# A nanobody against a thiamine-binding protein domain-containing protein

Target sequence: MRLRVEFTTEPFDLDEAPPHALVAREVIEGAELDAVDVGPFGNTVEGGADSVLTAVDALLRKALDAGATRVSLQVNVIGEEEGG

Starting nanobody, numbered sequentially along the chain: QVKLEESGGGSVQTGGSLRLTCAASGRIFRPIEMGWFRQAPGKEREFVSGIMYRSGMTGYADSVKGRFTISRDNAKNTVDLQMNSLKPEDTAIYYCAALVSERRGKPEESQYYWGQGTQVTVSS

The two are predicted to dock like this:
């Protein structure tokens, strides 16, 4: 089973990424995932369910510890998308 | 390559409404996220609202929650910002932005593409 998770951490700040956004980025960039997209507003990860859920657990813990007041996530089951 | 054009700006009275539209050029447009940012005179640019391309998940700055609604139209490659209950502090140049990045992991960022901005003025 493959998953896609899109998530944000709040509060938002464009000019200087808050500590909670930085630690969440470190988690997903350090995880073994099939795809990682990082933006100033939101983030997207894809991969096998175990790897994605492990990364989600870590990002939740670290982002909240680093001052996030809200973490919003949407989890989708994905199939084979690339190439057709 | 990617071109963003804003429309819908203008002047309204306090309590009024405006709808901003950002249109992306051509069929090659494929954002990871799109959003709106604003800059008032003498202030730094700030996040207003964003939308994740695939899920439609949205986010809002606290100062606009409950008043602004972001939406997208994937068929038209547009993102709209419906702005209701406008206040003088919403006066700013509003910029559309889109993040397009490679899906290969290691590249941390592709470039943000920015529109030229559209003026919103809210009078007392």
């Amino acid at each position: 089973m493959r998953l896609r998770v899109e998530f944000t951490t709040e509060p938002f700040d464009l000019d200087e990424a808050p500590p909670h956004a930085l630690v969440a980025r470190e988690v997903i960039e350090g995880a073994e995932l099939d795809a990682v997209d990082v933006g100033p507003f939101g983030n997207t990860v894809e991969g096998g369910a175990d790897s994605v859920l492990t990364a989600v657990d870590a990002l939740l813990r670290k982002a909240l510890d680093a001052g996030a007041t809200r973490v919003s996530l949407q989890v989708n089951v994905i199939g084979e998308e690339e190439g057709g | 390559q990617v071109k963003l054009e804003e429309s819908g700006g203008g002047s309204v009275q306090t309590g009024g409404s405006l709808r901003l539209t950002c249109a992306a050029s051509g069929r090659i447009f494929r954002p990871i996220e799109m959003g709106w940012f604003r800059q008032a005179p003498g202030k730094e640019r700030e996040f207003v609202s964003g939308i994740m391309y695939r899920s439609g998940m949205t986010g809002y700055a606290d100062s606009v929650k409950g008043r602004f609604t972001i939406s997208r139209d994937n068929a038209k490659n547009t993102v709209d910002l419906q702005m209701n209950s406008l206040k003088p502090e919403d006066t700013a140049i509003y910029y559309c932005a889109a993040l397009v990045s490679e899906r290969r992991g290691k590249p941390e960022e592709s470039q943000y593409y920015w529109g030229q901005g559209t003026q919103v003025t809210v009078s007392s």

Every structure and binding outcome here comes from computation, not experiment.

## The binder's loops and target F41

We begin with G59D+E109A. Binder G59, in CDR2, grazes target F12 and F41, while E109, in CDR3, has no stable partner. Compared with the reference, our best design so far, this variant is predicted to bind far worse. No reliable pose emerges. Perhaps a charged side chain fits poorly beside those aromatic rings.

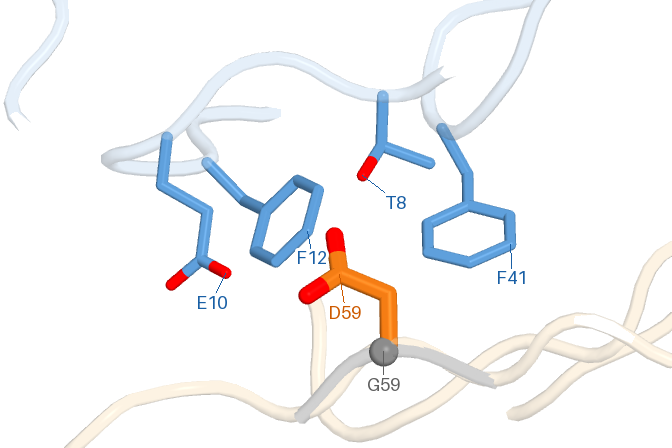
G59D overlaid on the reference pose near target F12 and F41, with old side chains gray, new ones orange and target residues blue. Only one of the repeated predictions is pictured each time, with dashes for its possible hydrogen bonds; the text goes by what most predictions agree on, which may be fewer bonds.

Next comes E33W+S55K+G105Y. Binder E33, in CDR1, rests on target G39 and F41 and hydrogen-bonds to the F41 and G42 backbone. S55, in CDR2, hydrogen-bonds to target E6, and G105, in CDR3, makes no lasting contact. The combination is predicted to be severely damaging. The pose is uncertain, but replacing small or polar anchors with bulkier residues is a plausible cause.

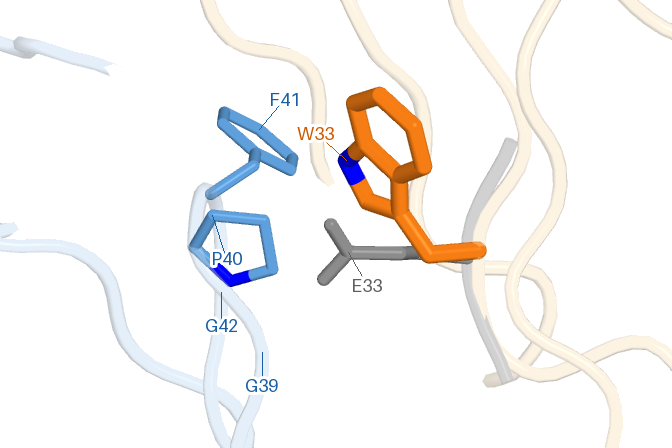
E33W overlaid on the reference pose beside target G39, F41 and G42.

E33Q+L99E changes that same backbone-binding glutamate, along with CDR3's L99, which brushes target V38 and G39. This variant is predicted to bind better and becomes the reference. Q33 keeps the backbone hydrogen bonds, while E99 lies near the like-charged target D37. A neutral amide, able to donate and accept hydrogen bonds, may suit this backbone, although we cannot separate the two substitutions.

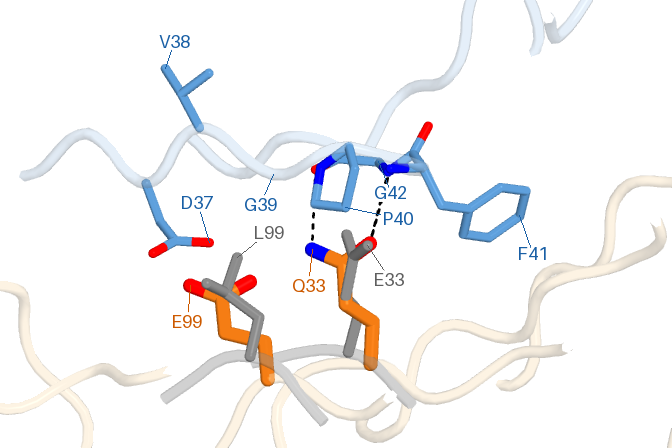
E33Q+L99E with target residues D37 through G42.

Now take Q33R+G50R+S55T. Binder Q33 holds the target backbone, G50 in CDR2 just reaches target F41, and S55 bonds to target E6. Binding is predicted to be much worse, and the complex cannot be placed with confidence. The arginines may simply be too large for the space around F41.

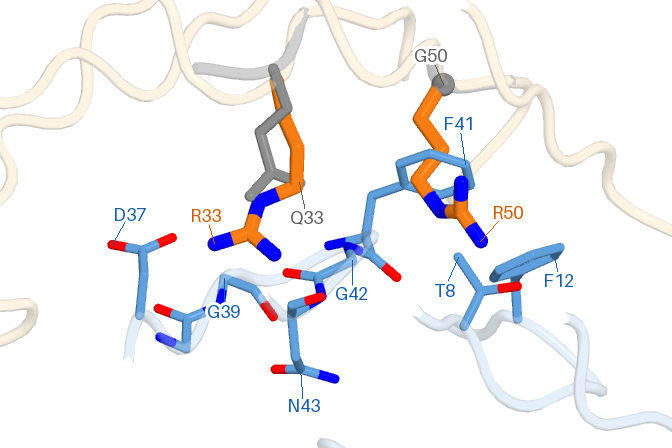
Q33R+G50R overlaid on the reference pose near target F12, F41 and G42.

In S55Y+G59P, we replace the serine bonded to target E6 and the glycine beside target F12 and F41. The pair is predicted to be highly damaging. Y55 lies against target R4, E6 and T44, and P59 against target T8 and F12. The binder shifts, losing the serine's hydrogen bond and the salt bridge from its framework K65 to target E10. The added bulk may push it out of register.

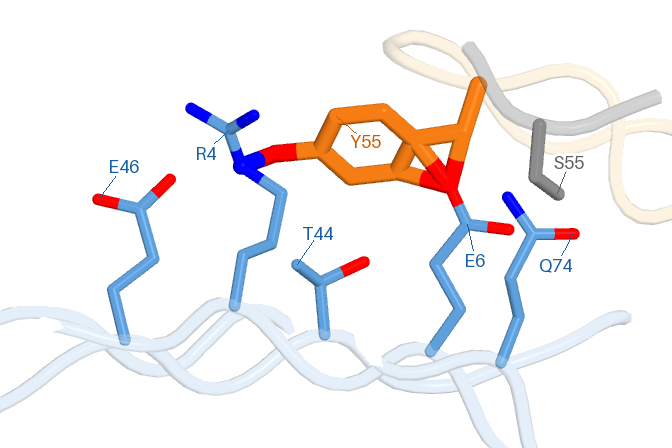
S55Y beside target R4, E6 and T44.

## Target D37, P40 and R4

S110T+Q111G+Y112F alters a stretch of CDR3. Binder S110 skims target D37, Q111 has no consistent contact, and Y112 sits against target P40. This set is predicted to be advantageous, so we carry it forward in the reference. F112 still presents an aromatic ring to the proline, and the other two positions remain peripheral. The contacts do not explain the gain.

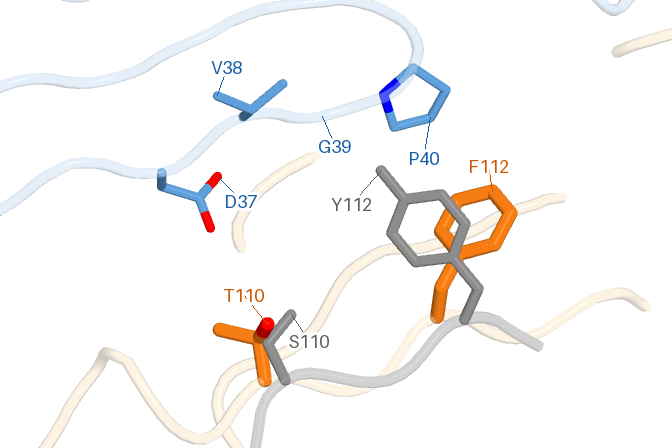
Y112F and S110T near target D37 and P40.

Consider R54Q+T110K. Binder R54, in CDR2, lies against target R4 despite their shared positive charge, and T110 lightly contacts target D37. The variant is predicted to bind worse. Yet Q54 removes the like-charge pairing and rests on target E6, while K110 forms a salt bridge with D37. Arginine's packing may be worth more than the tidier charges, or the lysine may carry a cost.

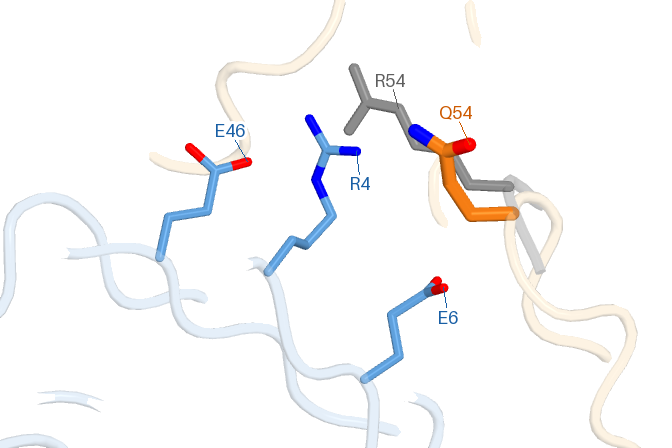
R54Q with target R4, E6 and E46.

## CDR2 and the strands around target E6

M52I+R54Q+G105R replaces binder M52, which nestles against target E6, F41 and G42, together with R54 beside target R4 and the unengaged G105. Here the prediction is for far worse binding. I52 keeps the same partners, Q54 hardly reaches target R4 and E6, and R105 finds no regular partner. Lost arginine packing could contribute, as could isoleucine's stiffer, branched shape.

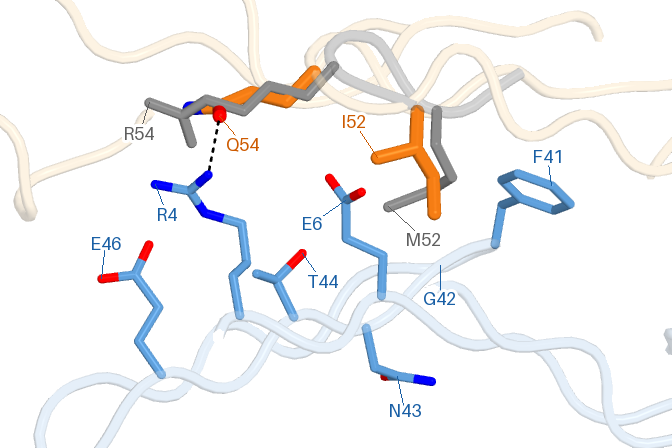
M52I+R54Q near target R4, E6, F41 and G42.

With Q33S+M57I, we change the backbone-binding glutamine and CDR2's M57, which spans target E6, F7, S72 and L73. The substitutions are predicted to be damaging. S33 touches target F41 without the backbone hydrogen bonds, and I57 loses target F7. Both new side chains may lack the necessary reach.

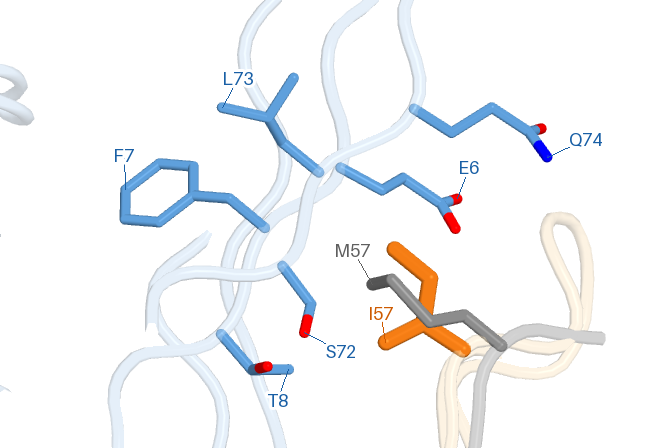
M57I among target E6, F7, S72 and L73.

I32A+Q33D+M57I changes those same two anchors, plus CDR1's I32, at the edge of target D37. It is predicted to bind much worse. A32 loses contact, D33 meets target F41 without bonding to its backbone, and I57 again misses target F7. The binder moves, and its M52 leaves F41. Aspartate may be too short to preserve the anchor.

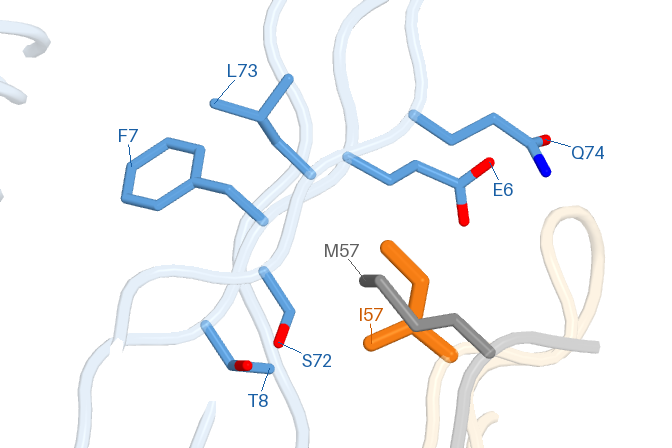
M57I in this variant, beside target E6, F7, S72 and L73.

Turn to R54K+S55I+F112K, where the original binder residues meet target R4, E6 and P40, respectively. Together these substitutions are predicted to be very damaging, and no trustworthy pose results. Isoleucine has no hydroxyl for E6, and lysine has no ring for P40, so either loss could matter.

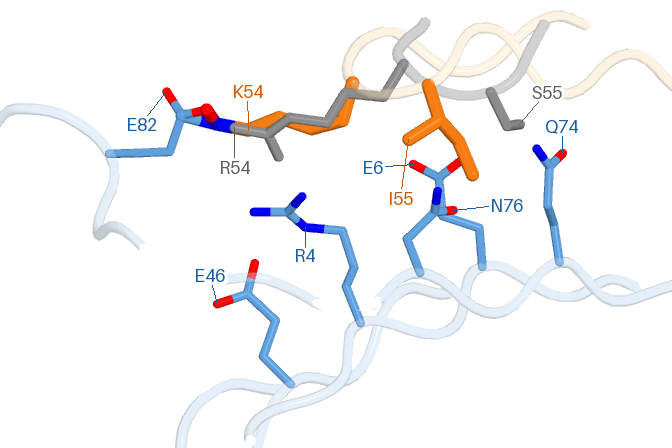
R54K+S55I near target R4, E6 and Q74.

M52F+S55T+R104K involves the methionine against target E6, F41 and G42, the serine bonded to E6, and CDR3's R104, which grazes target G83 and G84. The variant is predicted to be tolerated, binding about as well as the reference, which stays. F52 extends to target F7, T8 and N43, although binder M57 loses E6 and K104 makes no steady contact. T55 keeps the hydrogen bond and touches target Q74. Preserving the hydroxyl probably helps, and this result points to the arginines as the trouble in Q33R+G50R+S55T.

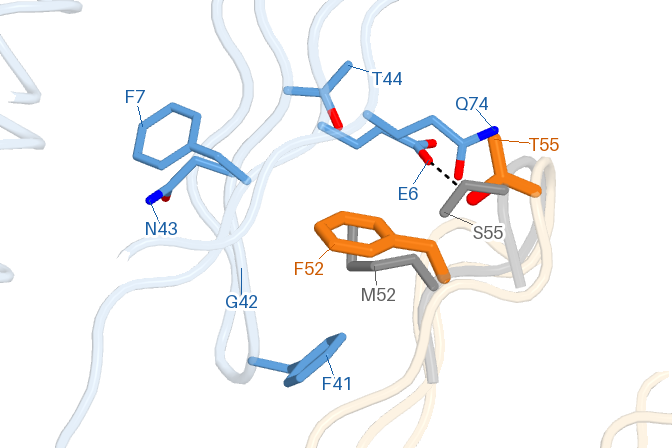
M52F+S55T with target E6, F7, F41 and Q74.

## The target backbone at F41 and G42

What about Q33D+M57I by itself? Again, binder Q33 bonds to the target backbone, and M57 covers target E6, F7, S72 and L73. Far worse binding is predicted. The backbone bonds and the F7 contact disappear, and the pose shifts, so I32A is not needed for a large loss. This variant differs from Q33S+M57I only at position 33, making aspartate the poorer choice here. Its charge may be poorly satisfied against F41.

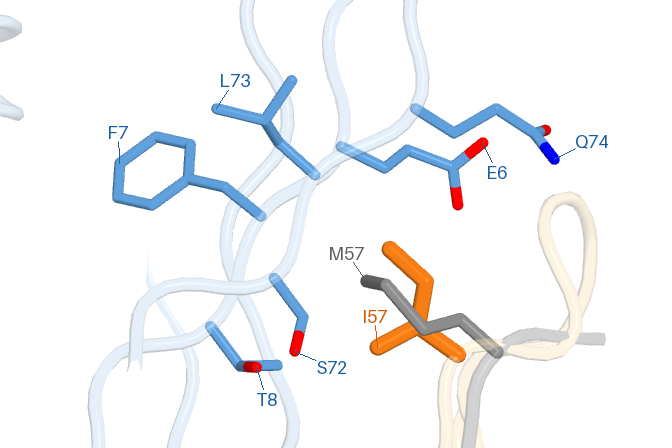
M57I in the Q33D background, near target E6, T8, S72 and L73.

Q33E+G59L restores the starting glutamate at the backbone anchor and replaces the glycine skirting target F12 and F41. This is predicted to be strongly damaging, with no dependable pose. Glutamate does make the backbone bonds in the starting design, so suspicion falls on crowding by leucine, though the reversal may contribute.

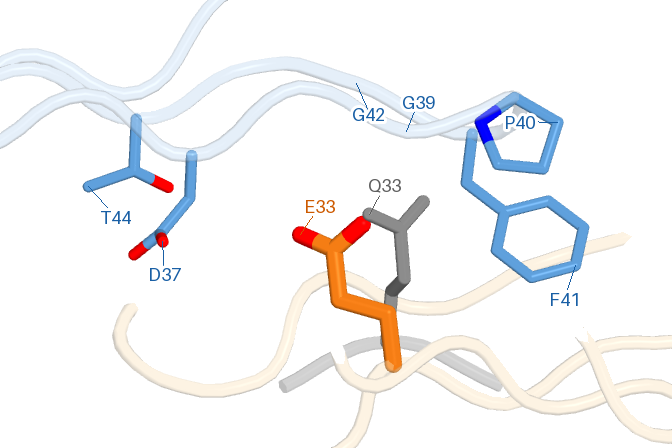
Q33E beside target G39, F41 and G42.

## The target face from R4 to Q74

In R54G+M57A+E108R, binder R54 starts against target R4, M57 against the E6 and S72 strands, and CDR3's E108 without a steady partner. The variant is predicted to bind far worse. G54 and A57 make only glancing contacts. R108 forms a salt bridge with target E46 but also approaches target R4, and the shifted binder loses the bridge from its K65 to target E10. The new pairing apparently cannot replace the lost packing.

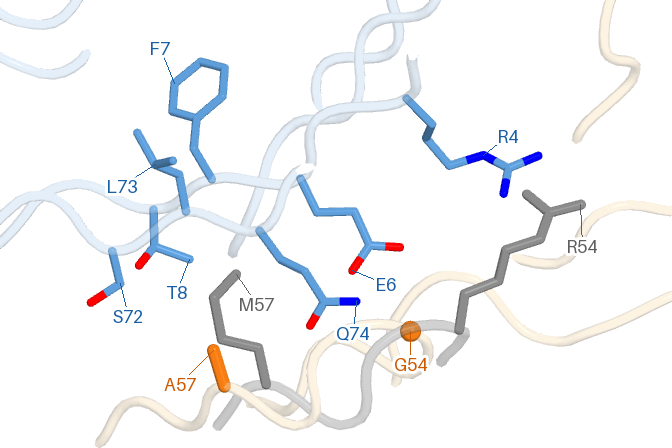
M57A+R54G near target R4, E6, S72 and L73.

I32L+I51L+S55L introduces leucines where binder I32 brushes target D37, CDR2's I51 brushes target F41, and S55 bonds to target E6. The predicted effect is heavily damaging. L32 and L51 stay marginal. L55 touches target R4, E6, Q74 and N76, but can hydrogen-bond to E6 only through its own backbone. Extra packing seems a poor substitute for the hydroxyl.

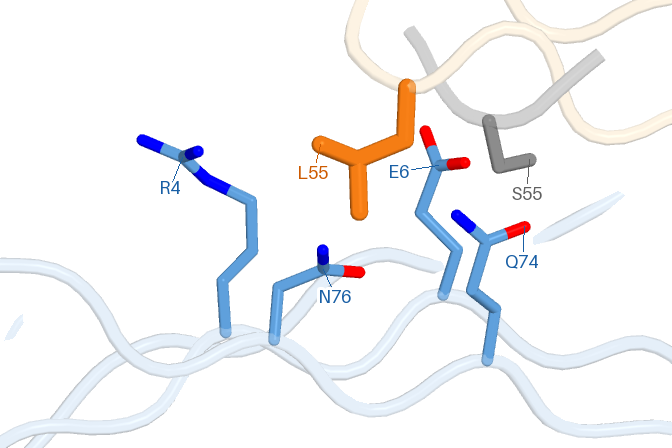
S55L among target R4, E6, Q74 and N76.

## What the target wants

The best design carries E33Q+L99E+S110T+Q111G+Y112F and is predicted to bind far better than the start, with moderate confidence in the modelled interface.

Final sequence: QVKLEESGGGSVQTGGSLRLTCAASGRIFRPIQMGWFRQAPGKEREFVSGIMYRSGMTGYADSVKGRFTISRDNAKNTVDLQMNSLKPEDTAIYYCAAEVSERRGKPEETGFYWGQGTQVTVSS

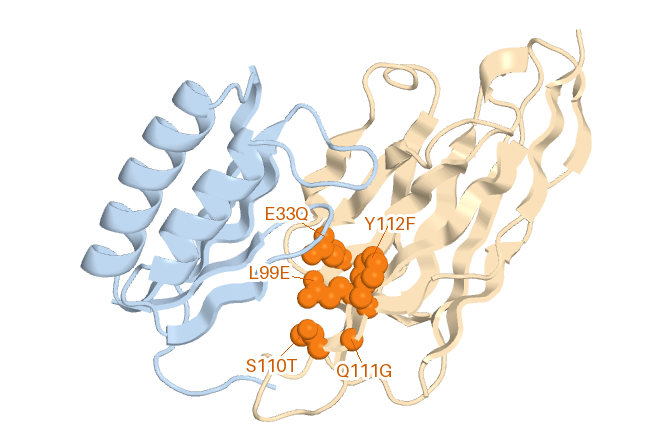
The final complex, with the target pale blue, the binder pale orange and side chains that differ from the start as orange spheres.

Because the substitutions come in groups, most single-position lessons are inferences. The predictions favor a polar side chain at binder position 33 that reaches the target F41 and G42 backbone, preferably glutamine, and a small hydroxyl residue at 55 for target E6. They favor methionine or phenylalanine at 52, methionine at 57 across the target strands, and arginine at 54 despite the neighboring target R4. An aromatic ring at 112 covers target P40. In the binder's framework, F47 lies against target F12 and F41, and K65 pairs with target E10.

The predictions argue against filling in binder glycines 50 and 59, putting short or bulky residues at 33, or removing the hydroxyl at 55. On this target, they favor keeping the existing fit over adding salt bridges or contact area at its expense.